# Minibinder design review: a SUKH-4 immunity protein

The target, a SUKH-4 immunity protein from an actinomycete toxin-antitoxin system: MANQQQLVDLFGAGNITCLDAEDRELFASAGIVADELFEVGLPDRLVGCFVLEPAAEPEAFDGVRATLDGDEVTLVTLGAPHPDSGLRYYLDPIDGQVVLAELNGGRPRLEVVNSTLGAFVDYLYRIGRFKAFRRDASEDLQADYKDLLIAYLTARDPLAYAQPDNWWPLAVDNL

The 64-residue starting binder: MFELEVVETKDGYYFYLYIYIYNSSTGEYEEFKFEKFFPKDDGDYTKEELAELILEFFEDVFFN

The site is a helical surface of the target. F133, L141, Y145, L148, L149 and Y152 provide nonpolar area, bordered by the basic R126, R129 and R156 and the acidic D140 and D144. The binder meets it mainly with a helix, plus F2 on its first strand and F63 in the loop after the helix. Residues numbered up to 64 are the binder's, and all higher numbers are the target's.

Every structure here is predicted, and every binding outcome is computed from those structures rather than measured. Each mutant is built on and compared with the incumbent, the best design so far.

## The helix against L148 and Y152

The first mutant combines M to S at position 1, E to L at position 52 and L to V at position 55, for a predicted gain. L52 gives up a salt bridge to R126 but still packs against that residue and Y152, a pairing that plausibly suits a nonpolar side chain. V55 keeps only L148, where leucine also reached Y145, L149 and Y152. Position 1 has no stable contact either way. Elsewhere, E48 is no longer near the like-charged D122, so the helix may sit more comfortably. All three substitutions enter the incumbent.

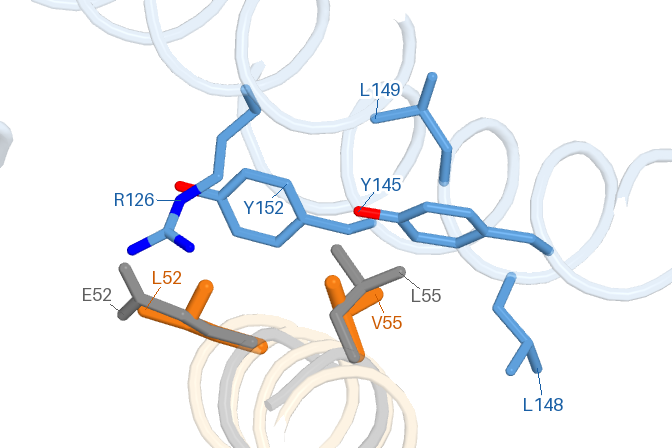
L to V at position 55 and E to L at position 52 near R126, Y145, L148 and Y152, with old side chains gray, new ones orange and target residues blue. Here and below, any dashes link polar atoms that lie close in one sampled model; the description keeps to bonds found in a majority of the models.

With A to S at position 51 and F to L at position 58, predicted affinity falls sharply. A51 lies against Y152, and F58 against L141, Y145 and L148. The mutant has no reliable placement on the target, so its contacts cannot be read. A hydroxyl at a snug nonpolar contact could be costly, as could leucine's shape at 58.

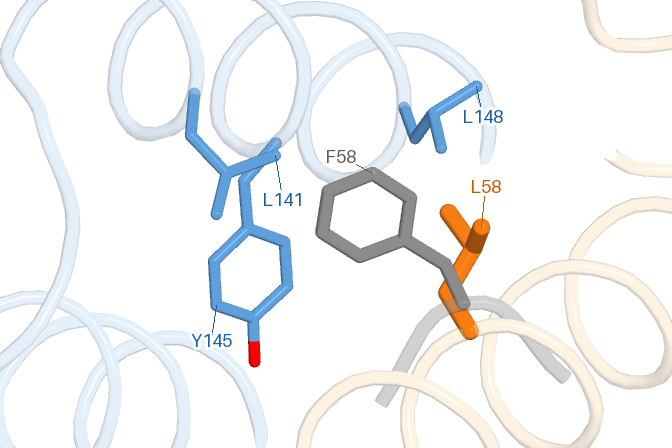
F to L at position 58 beside L141, Y145 and L148, with the mutant laid onto the incumbent's pose.

## The helix ends and the arginines

E to L at position 48 with F to H at position 62 is disfavored by the calculation. L48 adds packing on Y152 but cannot form the salt bridge to R156. H62 keeps L141 and adds F133, placing a more polar ring among hydrophobic partners. Either chemical change could outweigh the added contacts.

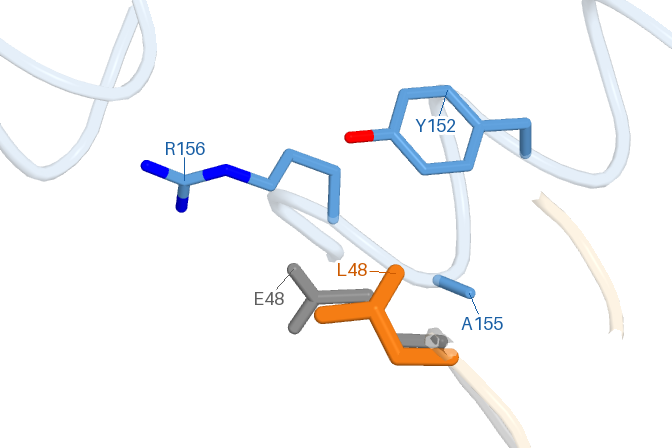
E to L at position 48, with Y152, A155 and R156.

A large predicted loss follows L to D at position 52 and E to I at position 59, and the binding mode becomes uncertain. Aspartate puts a short, charged group where leucine covered R126 and Y152. Isoleucine can supply neither E59's salt bridge to R129 nor its hydrogen bond to Y145, which may leave those polar groups without a partner.

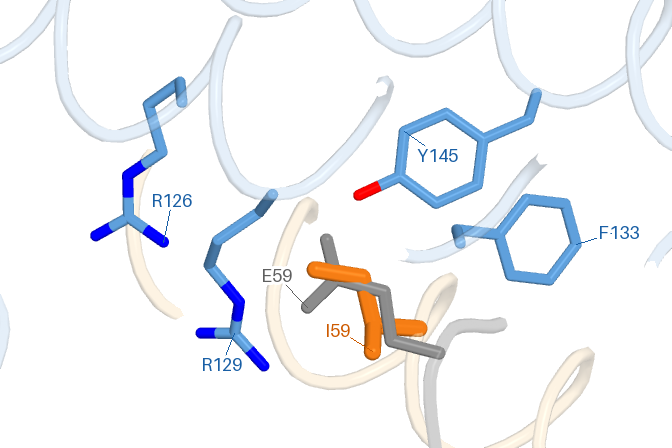
E to I at position 59, with R126, R129, F133 and Y145.

## The first strand and the helix face

Together, F to Y at position 2, L to M at position 52, I to F at position 54 and E to L at position 56 are predicted to weaken binding greatly. No dependable complex emerges. In the incumbent, F2 rests on D144, L52 on R126 and Y152, and I54 on L148, while E56 pairs with R126. Crowding by the larger side chains and loss of that charge pair are both plausible causes.

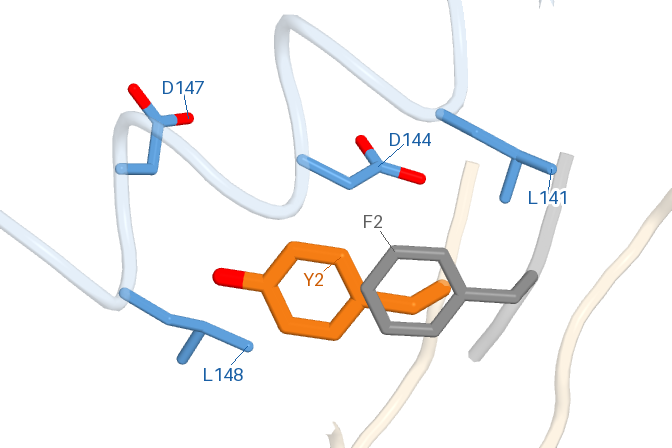
F to Y at position 2, with L141, D144, D147 and L148.

Predicted affinity drops steeply with F to L at position 2, F to M at position 58, E to L at position 59 and F to L at position 62. The mutant cannot be placed with confidence. It removes the rings that lie on D144 and around L141, Y145 and L148, along with E59's polar links to R129 and Y145. Remaining hydrophobic is apparently not enough for this group of positions.

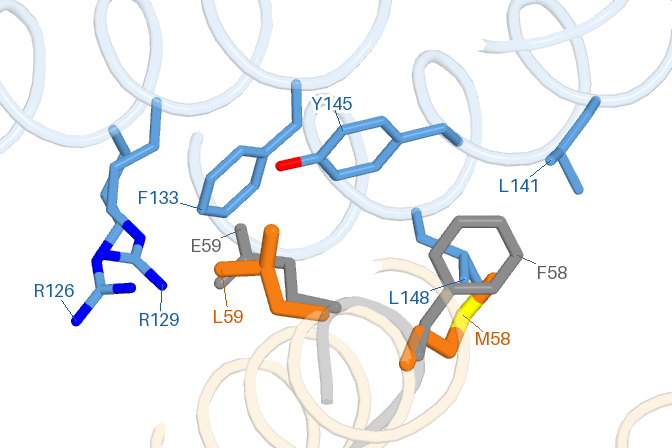
E to L at position 59 and F to M at position 58 near R129, L141, Y145 and L148, with the mutant laid onto the incumbent's pose.

The calculation strongly disfavors E to Q at position 48 combined with L to I at position 52, and leaves the pose unresolved. Glutamine removes the charge that paired with R156. Isoleucine branches closer to the backbone than leucine and may fit R126 and Y152 less well, though the contacts cannot confirm this.

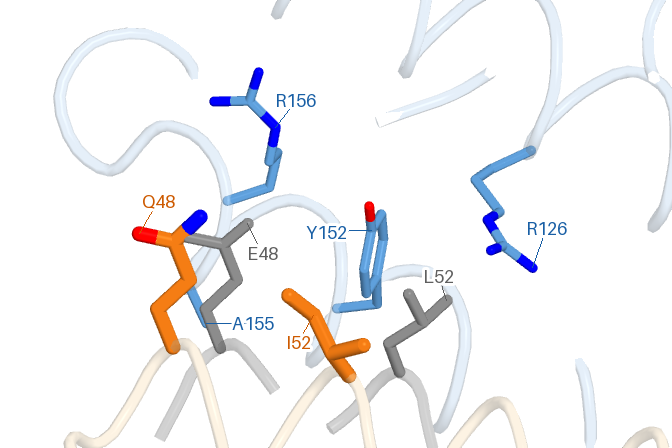
E to Q at position 48 and L to I at position 52, with R126, Y152, A155 and R156.

E to D at position 48, E to L at position 56 and F to L at position 63 give a predicted loss. D48 still lies against A155 and R156, but the shorter acid forms no salt bridge. L56 only grazes its former charge partner, R126. L63 keeps F133 while losing A137 and Y145. The cost may come from the broken ion pairs, the reduced packing or both.

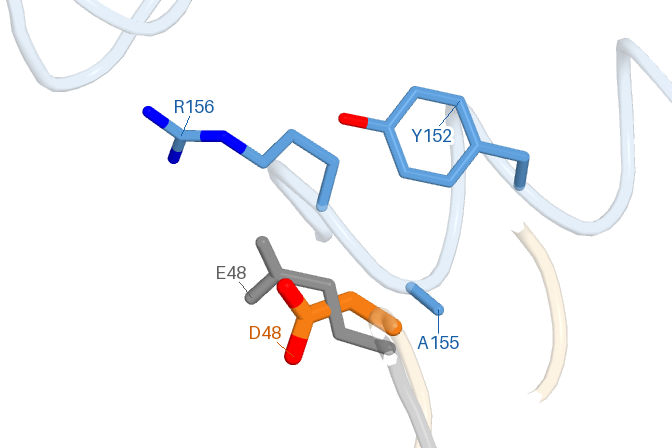
E to D at position 48, with Y152, A155 and R156.

## Around D144 and F133

Predicted affinity falls with F to M at position 2, K to A at position 47 and E to D at position 56. M2 adds a backbone hydrogen bond to D144 and packing on L148, D56 keeps the R126 salt bridge, and position 47 only brushes A155 in either form. These contacts do not explain the loss. Small shifts elsewhere, including F58 leaving L141, may contribute.

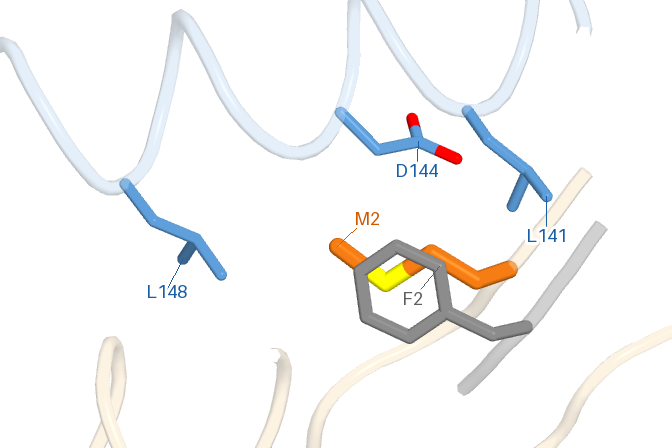
F to M at position 2, with L141, D144 and L148.

F to I at position 2, F to I at position 15, E to Y at position 31 and I to P at position 54 are predicted to strengthen binding. I2 packs on L148 as well as D144, and the backbone at both S1 and I2 hydrogen-bonds to D144. P54 largely withdraws from L148, while strand positions 15 and 31 stay off the target. The first strand may settle closer, although M2 made similar contacts in a disfavored mutant. E48 loses its salt bridge to R156, so that pair appears dispensable here. All four substitutions are carried forward.

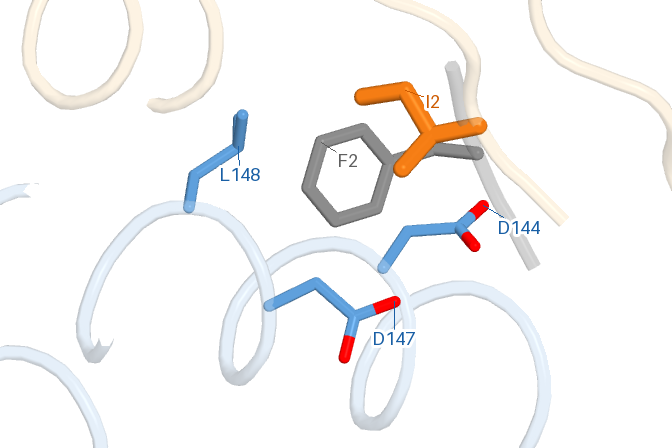
F to I at position 2 near D144, D147 and L148, with the previous binder laid onto the new pose.

A predicted gain comes from F to K at position 32 with F to R at position 63. F63 had been packing on A132 and F133, whereas R63 has no persistent target contact, and neither residue at strand position 32 has one. The contacts do not account for the gain. Replacing hydrophobic rings with charged side chains might suit the binder's own surface. This mutant becomes the incumbent.

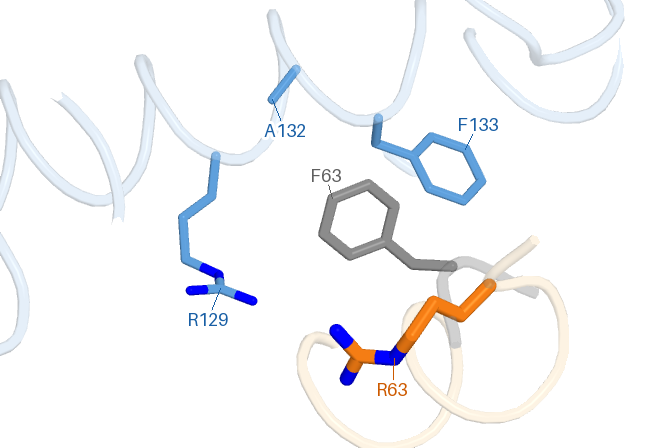
F to R at position 63, with R129, A132 and F133.

I to L at position 2 with F to I at position 58 leaves predicted affinity about the same, and the incumbent stays. L2 reproduces the contacts with D144 and L148. I58 lets go of F133 and D144 but holds L141, Y145 and L148. In this setting, a branched aliphatic side chain seems able to cover the central patch without a ring.

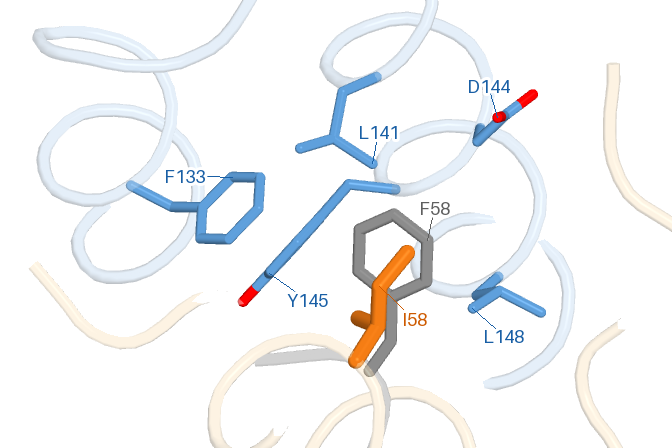
F to I at position 58, with F133, L141, D144, Y145 and L148.

The calculation is essentially indifferent to L to M at position 4, E to D at position 56, E to H at position 59 and R to E at position 63, so none is kept. H59 loses the R129 salt bridge but packs on R129, F133 and Y145 and preserves the hydrogen bond to Y145. D56 pairs with both R126 and R129, perhaps compensating. M4 loses a marginal touch on L148, and E63 just reaches F133.

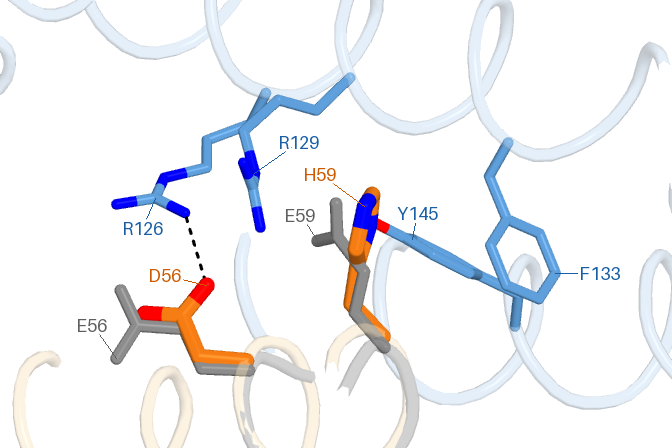
E to H at position 59 and E to D at position 56, with R126, R129, F133 and Y145.

## The nonpolar patch and the binder's framework

I to S at position 2, L to Q at position 4, A to V at position 51 and L to A at position 52 bring a large predicted loss, with no trustworthy pose. The strand substitutions put polar groups where nonpolar ones faced L148. At Y152, valine may crowd the close approach that alanine allowed, while A52 probably leaves a gap beside R126.

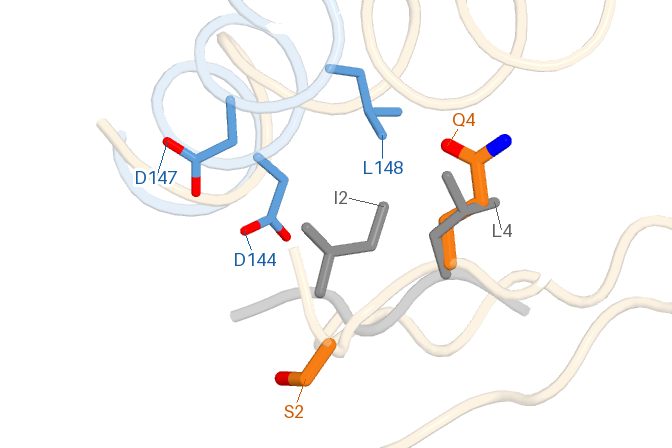
I to S at position 2 and L to Q at position 4 near D144, D147 and L148, with the mutant laid onto the incumbent's pose.

Binding is predicted to weaken greatly with L to F at position 4, E to Y at position 48, F to A at position 58 and F to L at position 62. F4 gains packing on L148, Y48 adds Y152 and A155, and L62 retains F133 and L141. A58, however, scarcely reaches L148 and loses F133, L141, D144 and Y145 altogether. E59's hydrogen bond to Y145 also disappears. The likeliest reading is that added contact at the edges cannot repay a hollow at the center.

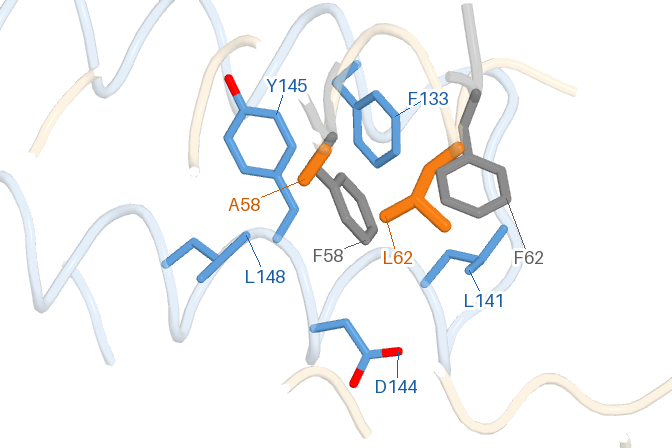
F to A at position 58 and F to L at position 62, with F133, L141, D144, Y145 and L148.

P to L at position 54 with E to P at position 59 is heavily disfavored by the calculation, which finds no convincing arrangement. Leucine adds bulk where proline hardly met L148. P59 removes the side-chain links to R129 and Y145 and, lacking a backbone NH, may also distort the helix.

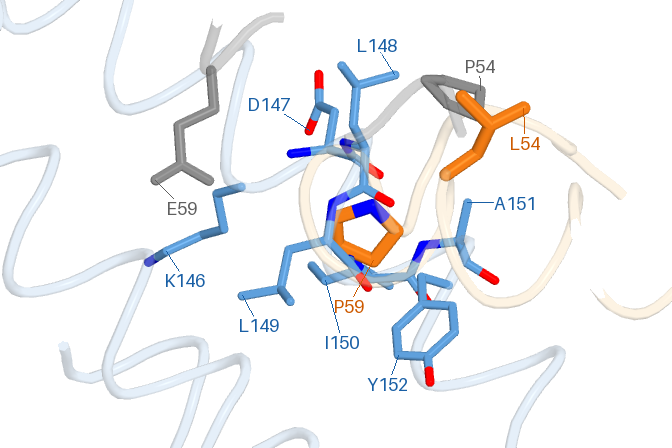
E to P at position 59 and P to L at position 54 near L148, L149 and Y152, with the mutant laid onto the incumbent's pose.

V to I at position 6 and K to Q at position 32 make no appreciable difference to predicted binding. Both are strand positions without lasting target contact before or after, which fits the flat result. The incumbent is retained.

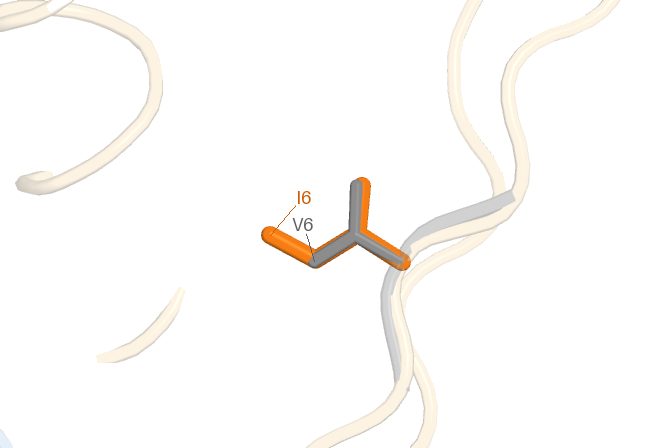
V to I at position 6, with no target residue close enough to be drawn.

## What the target wants

The best design is the incumbent that took on K32 and R63, and its predicted binding is far stronger than the start's: SIELEVVETKDGYYIYLYIYIYNSSTGEYEYKKFEKFFPKDDGDYTKEELALLPVEFFEDVFRN

It also carries S1, I2, I15, Y31, L52, P54 and V55, and its interface is modelled with confidence.

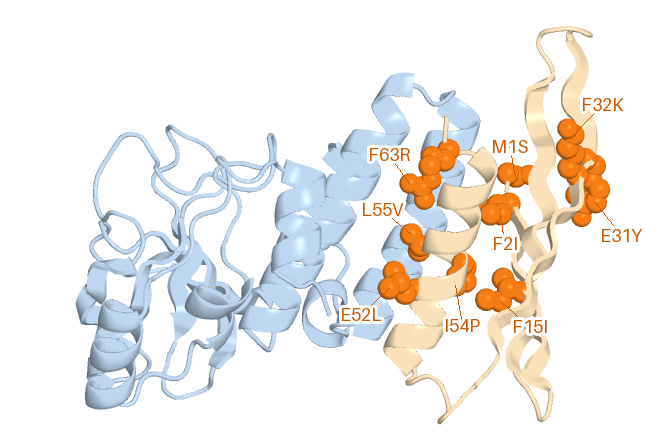
The whole final complex, with the target pale blue, the binder pale orange and side chains that differ from the start as orange spheres.

Every mutant changes several positions, so individual preferences remain inferences. The predictions favor a nonpolar helix face centered on a substantial side chain at 58, F or possibly I, covering L141, Y145 and L148. Around it, V55 meets Y145 and L148, F62 meets F133 and L141, and a small A51 and L52 lie against Y152. On the strands, they favor I or L at position 2, packing on L148 with its backbone bonded to D144. The unchanged Y29 also hydrogen-bonds to D140.

Along the polar border, the predictions favor an acid at 56 for R126 and a hydrogen-bonding partner for Y145 at 59: E, which also pairs with R129, or H accompanied by D56. E48 packs on R156 without needing a salt bridge, though every mutant replacing it is disfavored. Positions 6, 32 and 63 appear to allow some latitude.

The calculation argues against alanine at 58, nonpolar residues or proline at 59, and leucine at 56. Mutants that replace A51, L52 or F62 also all show predicted losses, so those residues are best kept until single substitutions show otherwise.